Substitutions in a nanobody against a STAS/SEC14 domain-containing protein

The target, a STAS/SEC14 domain-containing protein from Bacteroidota: MKVFSNEYVRVDYQEPVRLLETVWMPRSSELTEEGVFREMNRFLEFLTDYSPLRIIADTRYFGVGVTPHLQSWIVLNFMAKIMEAGVKKYAIIVSAEKYEQLNADLSTDENDEELLIRYFTDYNAAFRWICQQ

The starting nanobody, numbered sequentially along its chain: EVQLLESGGGEVQPGGSLRLSCAASGSTSSSDLASWYRQAPGKQREWVSTITGSGSTDYAESVKGRFTISRDNAKNTLYLQMSSLRAEDTAVYYCARAPGRGGRWIPPLAYWGQGTLVTVKP

Structure prediction before any mutation:
């Protein structure tokens, strides 16, 4: 089900698996930092509306540099809201180059029962992991 | 398991300086992301500055050139050197840390201090 679409992002919800998906479109590389904050805050509104258990974020076209400000905001504000909403699994799709920069020793985090975060290079692998119990 | 304690707040005249400290108790890493936020009465908490595990720094436009973030990993302490203070800098200042994973997405295990008040007198 389509939730929202503009020139920077597309958001879809798959009710059977309670999965909220975001795809950052190629034009998202043109966003200012304020624009990125606006789009991510809009996503948090859908979190309230749909109460998903699972998220896939496709960031392969996201070309805006992650400043220390954005990184800290994501960790301290954005991810906190994701956890408060009850999300259990969060898959992030990144480019192959970015995936290699994450270091080969990055294992799937065995966080406690709160939230599992994992990186992928393609949608089908992410979706298979999201659908596992 | 990590507790943060801010100190160094107080009253200062316009144009003055203060140095805020944030001591972490418990086990931390040099790769932790560390930030300062502030909240003035009746306003939303706003970002002030961040230092990453790699040492990269960033500042809110309103404080650039006046504030400097730093940390001393041996003392497990985060600092905010504030100079040329203005009345609009009056706020409760909070430090926050999140465990780093070598530049990876930070887990939602962020820790916040309870804040220290900075008052710039008119």
């Amino acid at each position: 089900m389509k939730v929202f679409s503009n020139e920077y992002v597309r958001v879809d919800y798959q009710e059977p698996v309670r999965l909220l998906e975001t795809v950052w479109m190629p034009r998202s590389s043109e966003l200012t930092e304020e624009g990125v904050f606006r789009e991510m805050n809009r996503f948090l509104e859908f979190l309230t509306d749909y109460s998903p258990l699972r998220i896939i974020a496709d960031t392969r076209y996201f070309g805006v540099g992650v400043t220390p400000h954005l990184q800290s905001w994501i960790v301290l504000n954005f991810m906190a809201k994701i956890m408060e909403a009850g999300v259990k699994k969060y898959a992030i799709i990144v480019s192959a180059e970015k995936y290699e920069q994450l270091n080969a020793d990055l294992s799937t985090d065995e966080n406690d029962e709160e939230l599992l975060i994992r990186y992928f290079t393609d949608y089908n692998a992410a979706f298979r992991w999201i659908c596992q119990q | 398991e990590v507790q943060l304690l801010e100190s160094g707040g107080g009253e200062v005249q316009p144009g003055g300086s203060l140095r805020l400290s944030c001591a972490a108790s418990g086990s931390t890493s040099s790769s932790d992301l560390a930030s300062w936020y502030r909240q003035a009465p009746g306003k939303q908490r706003e970002w002030v500055s961040t230092i990453t595990g790699s040492g990269s720094t960033d500042y809110a436009e309103s404080v650039k050139g006046r504030f400097t973030i730093s940390r001393d990993n041996a003392k497990n302490t985060l600092y905010l050197q504030m100079s040329s203070l203005r009345a609009e800098d009056t706020a409760v200042y909070y430090c926050a840390r999140a465990p780093g994973r070598g530049g990876r997405w930070i887990p939602p295990l962020a820790y916040w201090g309870q804040g220290t008040l900075v008052t710039v007198k008119p």

All structures and outcomes here are computed rather than measured, and real binding may differ.

1. What is the verdict on Asp58→Asn + Pro108→Leu in the binder? Unfavourable, with weaker predicted binding, so the starting design remains the incumbent. In CDR2, Asn58 keeps aspartate's contacts with target Pro68 and the His69 backbone while removing a like charge near target Glu33. In CDR3, neither residue at 108 makes steady contact. The pose shifts, but the contacts do not explain the loss.

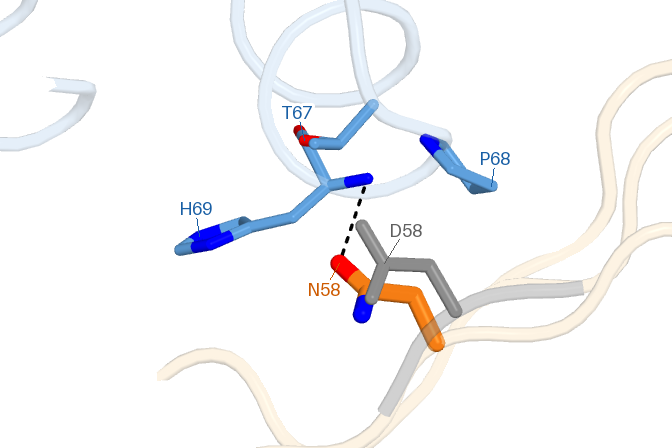
Asp58→Asn beside target Thr67, Pro68 and His69, with the old side chain gray, the new one orange and target residues blue. Throughout, dashed lines are the polar contacts of just the one model drawn; the text goes by what most predictions agree on, which may be fewer bonds.

2. What does Ser35→Thr + Asp58→Leu do to the interaction? It is predicted to loosen it greatly. Ser35 in CDR1 only grazes target Ser72 and Leu76, whereas Asp58 hydrogen-bonds to the target's His69 backbone. The variant cannot be placed reliably. Leucine's side chain cannot hydrogen-bond, a plausible cause, though neither substitution is tested alone.

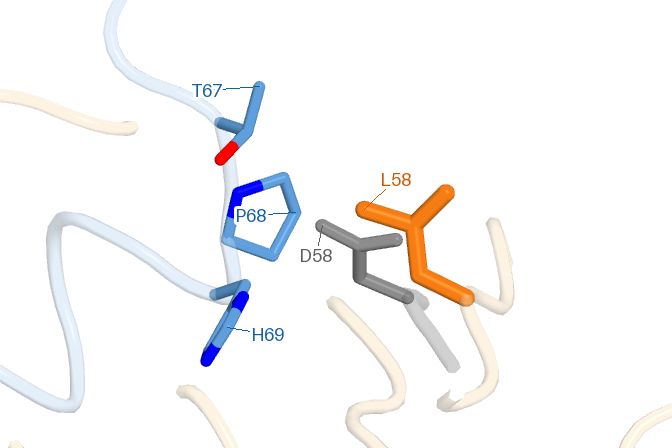
Asp58→Leu beside target Thr67, Pro68 and His69.

3. Is Arg104→Ile a gain, a loss or a wash? A predicted loss. This CDR3 arginine only brushes target Leu106. Isoleucine packs against target Phe62 in a shifted pose, and binder Pro108 reaches target Ile117. The added hydrophobic contact apparently fails to make up for losing the long, charged side chain.

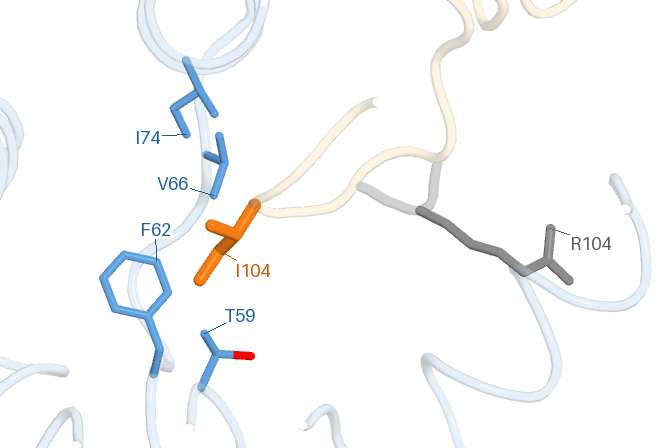
Arg104→Ile near target Thr59, Phe62, Val66 and Ile74, with the old binder laid onto the new pose.

4. Would the Thr52→Met variant bind better or worse than the incumbent? Better, by prediction, and it becomes the incumbent. Threonine in CDR2 rests against target Pro68, while methionine reaches target Gln71 too, so its longer, flexible side chain probably covers this helix more fully. As the pose shifts, binder Pro108 gains target Met79, and target Leu76 exchanges binder Trp112 for Leu33.

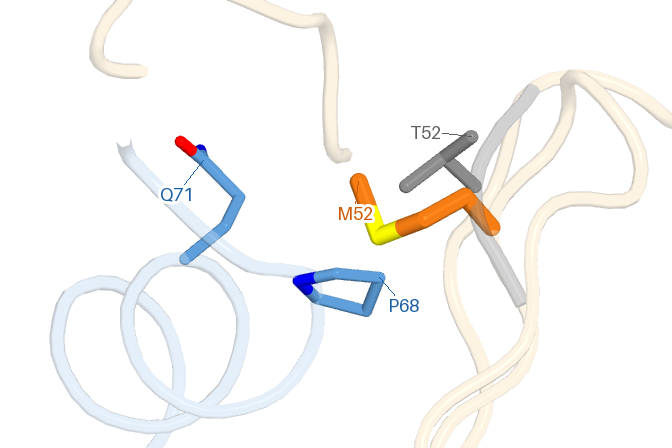
Thr52→Met beside target Pro68 and Gln71.

5. What is the verdict on Asp58→Leu + Pro107→Lys + Pro108→Leu? Strongly unfavourable for predicted binding. In the incumbent, Asp58 holds the target's His69 backbone, Pro107 touches target Asp112, and Pro108 lies against target Met79, Ala80 and Met83. No dependable pose emerges for the variant. Losing the aspartate and loosening CDR3 by removing its prolines could both contribute.

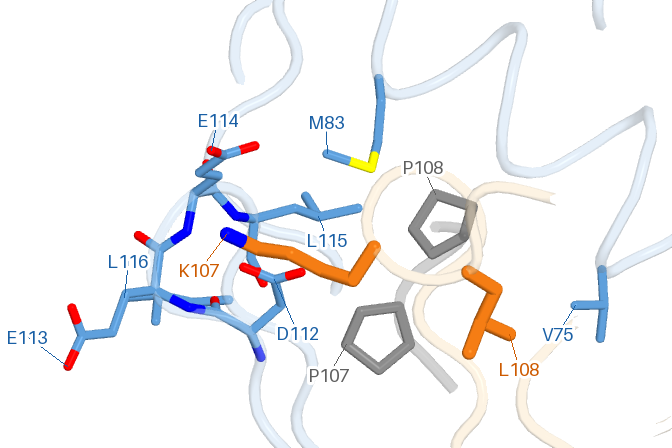
Pro107→Lys + Pro108→Leu near target Val75, Met83 and Asp112 to Leu116, with the variant laid onto the earlier pose.

6. What does Trp105→Phe + Pro108→Ser do to the interaction? It tightens the modelled interaction, and both substitutions carry forward. Trp105 contacts target Ile74, Ile92 and, through its backbone, Tyr119; the smaller phenylalanine lies against target Gln71 and Val75 instead. Ser108 keeps target Met83 and adds a hydrogen bond to target Asp112, while binder Pro107 takes over target Met79. Either the ring's new seat or the hydroxyl facing an acidic loop could explain the gain.

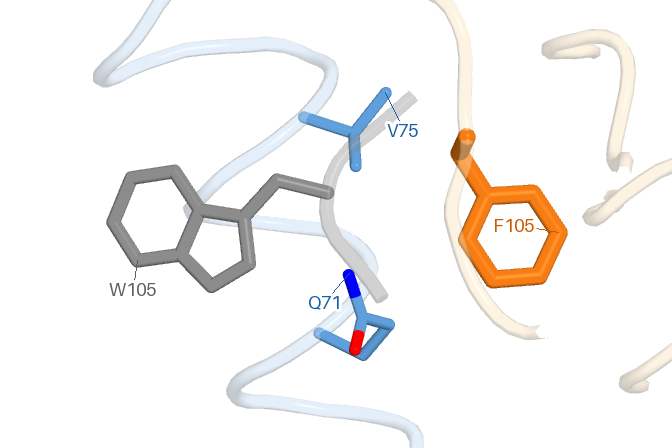
Trp105→Phe beside target Gln71 and Val75, with the old binder laid onto the new pose.

7. Is Arg104→Leu + Ser108→Val a gain, a loss or a wash? A large predicted loss. Arg104 now forms a salt bridge with target Asp109 and a hydrogen bond to the target's Asp105 backbone. Leu104 instead meets target Lys98 and Gln71, and Val108 trades target Met83 and Asp112 for Val75. Binder Phe105 is also displaced, suggesting that the lost polar contacts help position CDR3.

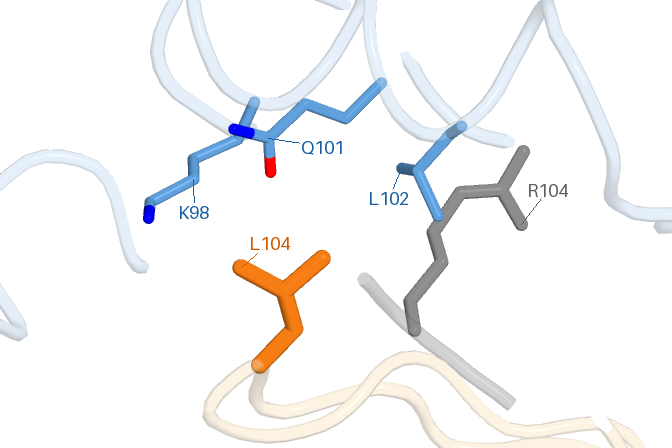
Arg104→Leu near target Lys98, Gln101 and Leu102, with the old binder laid onto the new pose.

8. Would Pro107→Met bind better or worse than the incumbent? Worse; expected binding drops. Methionine keeps proline's contacts with target Met79 and Ile117 and adds Ile74 and Ile92. However, the pose moves, parting binder Arg104 from target Tyr119 and breaking binder Ser108's hydrogen bond. Proline's rigidity may matter more than extra packing.

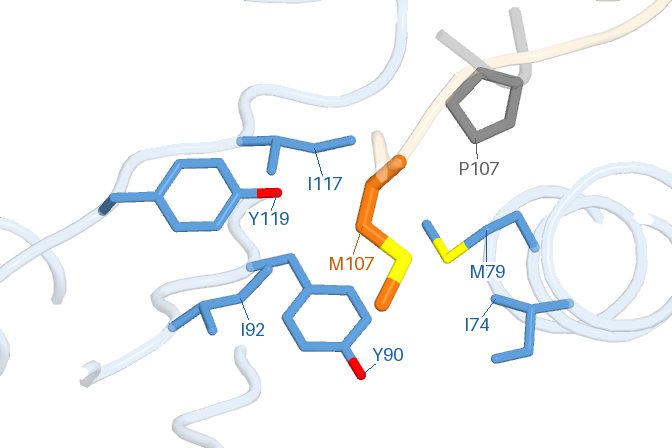
Pro107→Met near target Ile74, Met79, Ile92 and Ile117, with the old binder laid onto the new pose.

9. What is the verdict on Arg104→Trp + Ser108→Pro? Unfavourable, with weaker computed binding. Trp104 leans on target Lys98 and gives up arginine's salt bridge. Pro108 packs against target Met79, Met83 and Leu115 but cannot donate a hydrogen bond to target Asp112. Binder Phe105 also leaves its helix contacts, again suggesting that the polar links steer the loop.

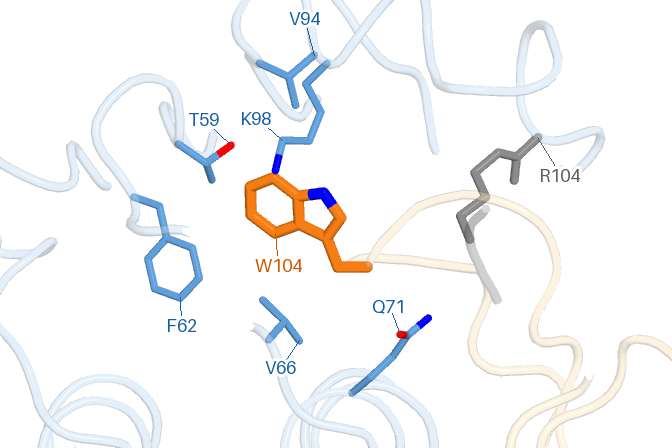
Arg104→Trp near target Phe62, Val66, Val94 and Lys98, with the old binder laid onto the new pose.

10. What does Arg104→Trp + Phe105→Val do to the interaction? It is predicted to loosen it. Trp104 exchanges the salt bridge for packing against target Lys98 and Leu102. Val105 contacts target Ile74 and Tyr119 rather than Gln71 and Val75, and binder Ser108 loses its hydrogen bond. The missing charge, the smaller side chain at 105, or both may be responsible.

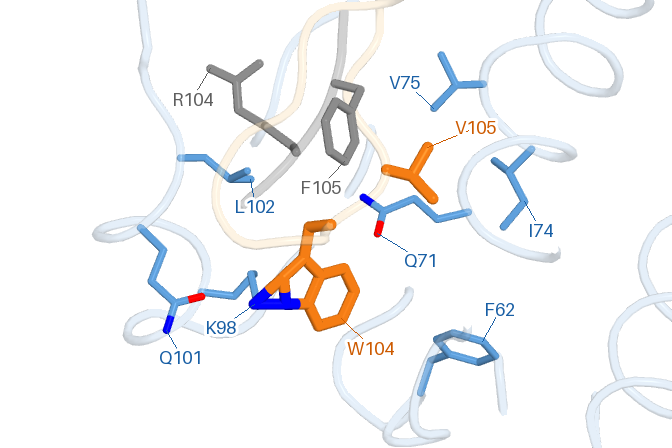
Arg104→Trp + Phe105→Val near target Gln71, Ile74, Val75, Lys98 and Leu102, with the old binder laid onto the new pose.

11. Is Asp58→Phe a gain, a loss or a wash? A large predicted loss, with no reliable placement on the target. This trial isolates position 58, where aspartate sits against target Pro68 and bonds to the His69 backbone. Exposed backbone amides at the start of a helix suit small hydrogen-bond acceptors, so a bulky nonpolar ring is probably a poor partner.

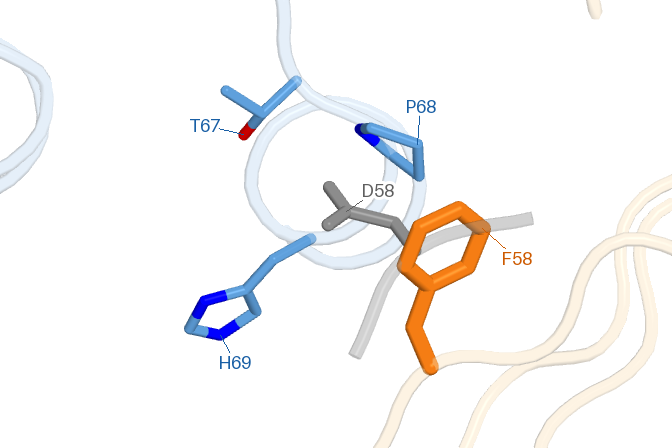
Asp58→Phe beside target Thr67, Pro68 and His69.

12. Would Leu33→Phe + Thr57→Asn + Asp58→Glu bind better or worse than the incumbent? Worse, by prediction. In CDR1, Phe33 extends leucine's coverage of target Gln71 and Ser72 to Val75 and Leu76. Binder position 57 only skims target Pro68 either way. Glu58 keeps aspartate's contacts and bonds to target Thr67, but lies near target Glu33. Charge repulsion or the shifted pose may outweigh the additions.

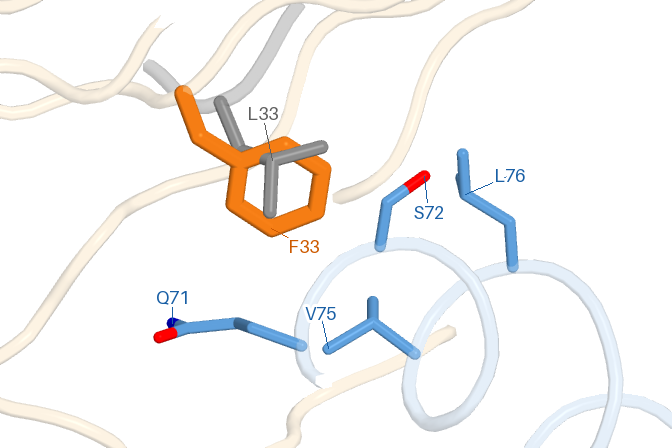
Leu33→Phe beside target Gln71, Ser72, Val75 and Leu76.

13. What is the verdict on Met52→Val + Asp58→Lys + Gly103→Leu? Very unfavourable, with much weaker predicted binding and no trustworthy pose. Valine shortens the side chain spanning target Pro68 and Gln71, lysine replaces the acceptor facing target His69, and leucine adds bulk where glycine grazes target Leu102. The other results at 58 make lysine a suspect, but do not single it out.

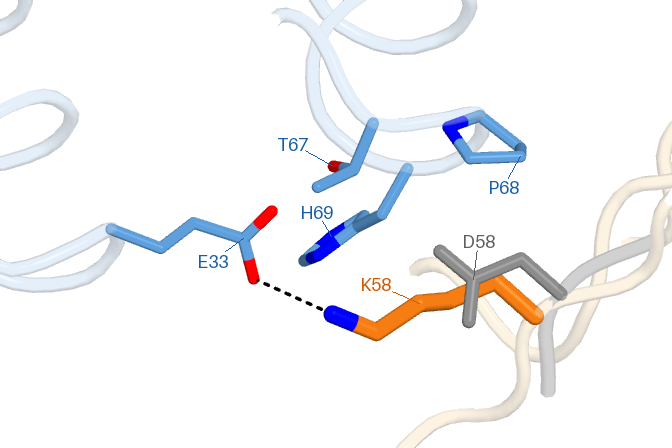
Asp58→Lys near target Glu33, Thr67, Pro68 and His69.

14. What does Gly102→Asn + Gly103→Phe + Leu109→Lys do to the interaction? It tightens the modelled interaction, giving a new incumbent. Where Gly103 makes almost no contact, Phe103 settles against target Thr59, Val66 and Val94, with backbone hydrogen bonds to target Gln71 and Tyr119. Asn102 trades glycine's backbone bond to target Asn103 for glancing contacts, and binder position 109 still has no steady partner. Covering a largely nonpolar patch with the ring is a plausible explanation, though no variant isolates it.

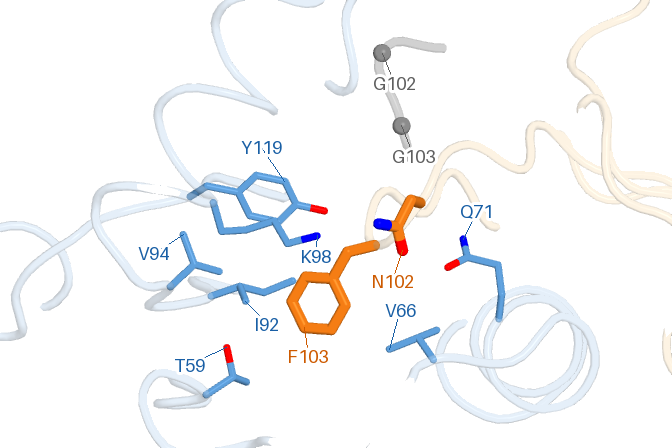
Gly102→Asn + Gly103→Phe near target Thr59, Val66, Gln71, Val94 and Tyr119, with the old binder laid onto the new pose.

15. Is Gly100→Thr + Ile106→Val a gain, a loss or a wash? A predicted loss. Thr100, like glycine, hardly reaches target Gln71, while the shorter Val106 loses isoleucine's packing against target Glu110. Binder Arg101 also loses its bond to target Gln71, and binder Phe103 parts from target Thr59. Either substitution may be disturbing its CDR3 neighbours.

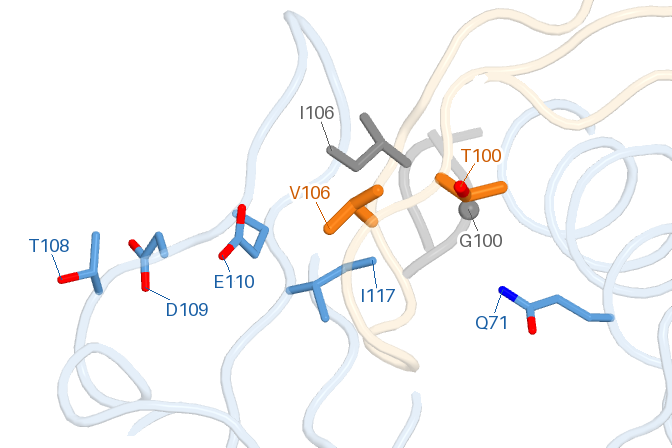
Gly100→Thr + Ile106→Val near target Gln71, Glu110 and Ile117.

16. Would Ala96→Lys + Arg104→Leu bind better or worse than the incumbent? Far worse, by prediction. Lys96 keeps alanine's contact with target Leu76 and bonds to its backbone, but binder Tyr37 loses that leucine as the pose shifts. Leu104 packs against target Val66, Gln71 and Ile74, forfeiting arginine's salt bridge, now with target Glu110. Crowding at 96 and lost charge at 104 may both contribute.

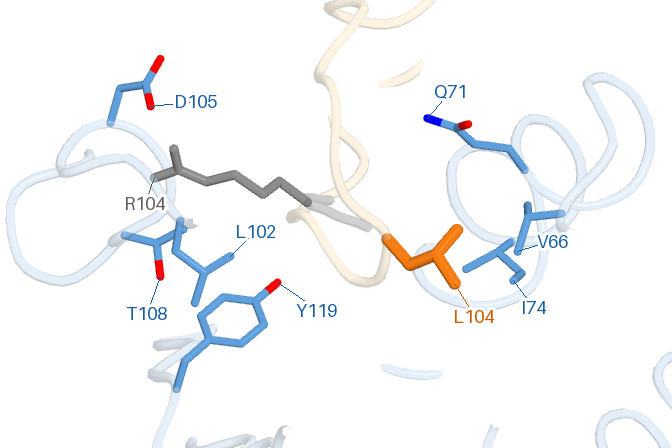
Arg104→Leu near target Val66, Gln71, Ile74, Leu102 and Tyr119.

The best design comes from trial 14 and carries Thr52→Met + Gly102→Asn + Gly103→Phe + Trp105→Phe + Pro108→Ser + Leu109→Lys. Its interface is confidently modelled, and it is predicted to bind far better than the starting design.

Its sequence: EVQLLESGGGEVQPGGSLRLSCAASGSTSSSDLASWYRQAPGKQREWVSTIMGSGSTDYAESVKGRFTISRDNAKNTLYLQMSSLRAEDTAVYYCARAPGRNFRFIPSKAYWGQGTLVTVKP

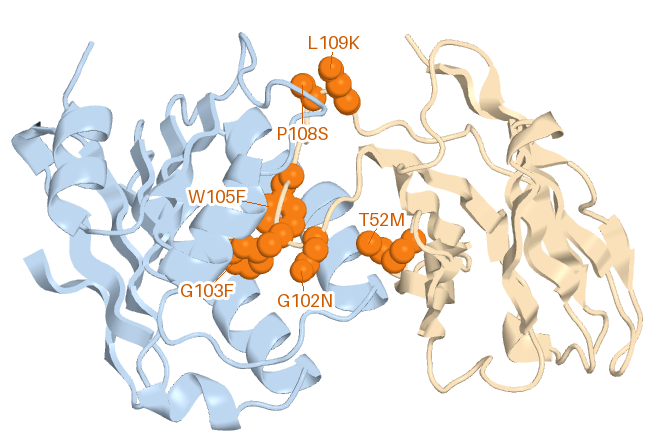
The final complex, with the target pale blue, the binder pale orange and side chains that differ from the start as orange spheres.

The predictions favour a binder that covers the target helix from Pro68 to Asn77. Binder Leu33, Tyr37, Trp47, Thr50, Ala96, Ala98 and Trp112 line that helix, with methionine preferred to threonine at 52 and a short acceptor, aspartate, at 58.

In CDR3, they favour phenylalanine at 103 against target Val66 and Val94, and at 105 against target Ile74 and Val75, although each arrives with other substitutions. A rigid Pro107 suits target Met79 and Ile117, while a charged Arg104 and a small, polar Ser108 engage the target's acidic loop.

The predictions argue against hydrophobic residues at 58 or 104, and against lysine at 58 or 96 in the combinations tried. Extra packing tends to fare worse when it costs CDR3 its polar contacts.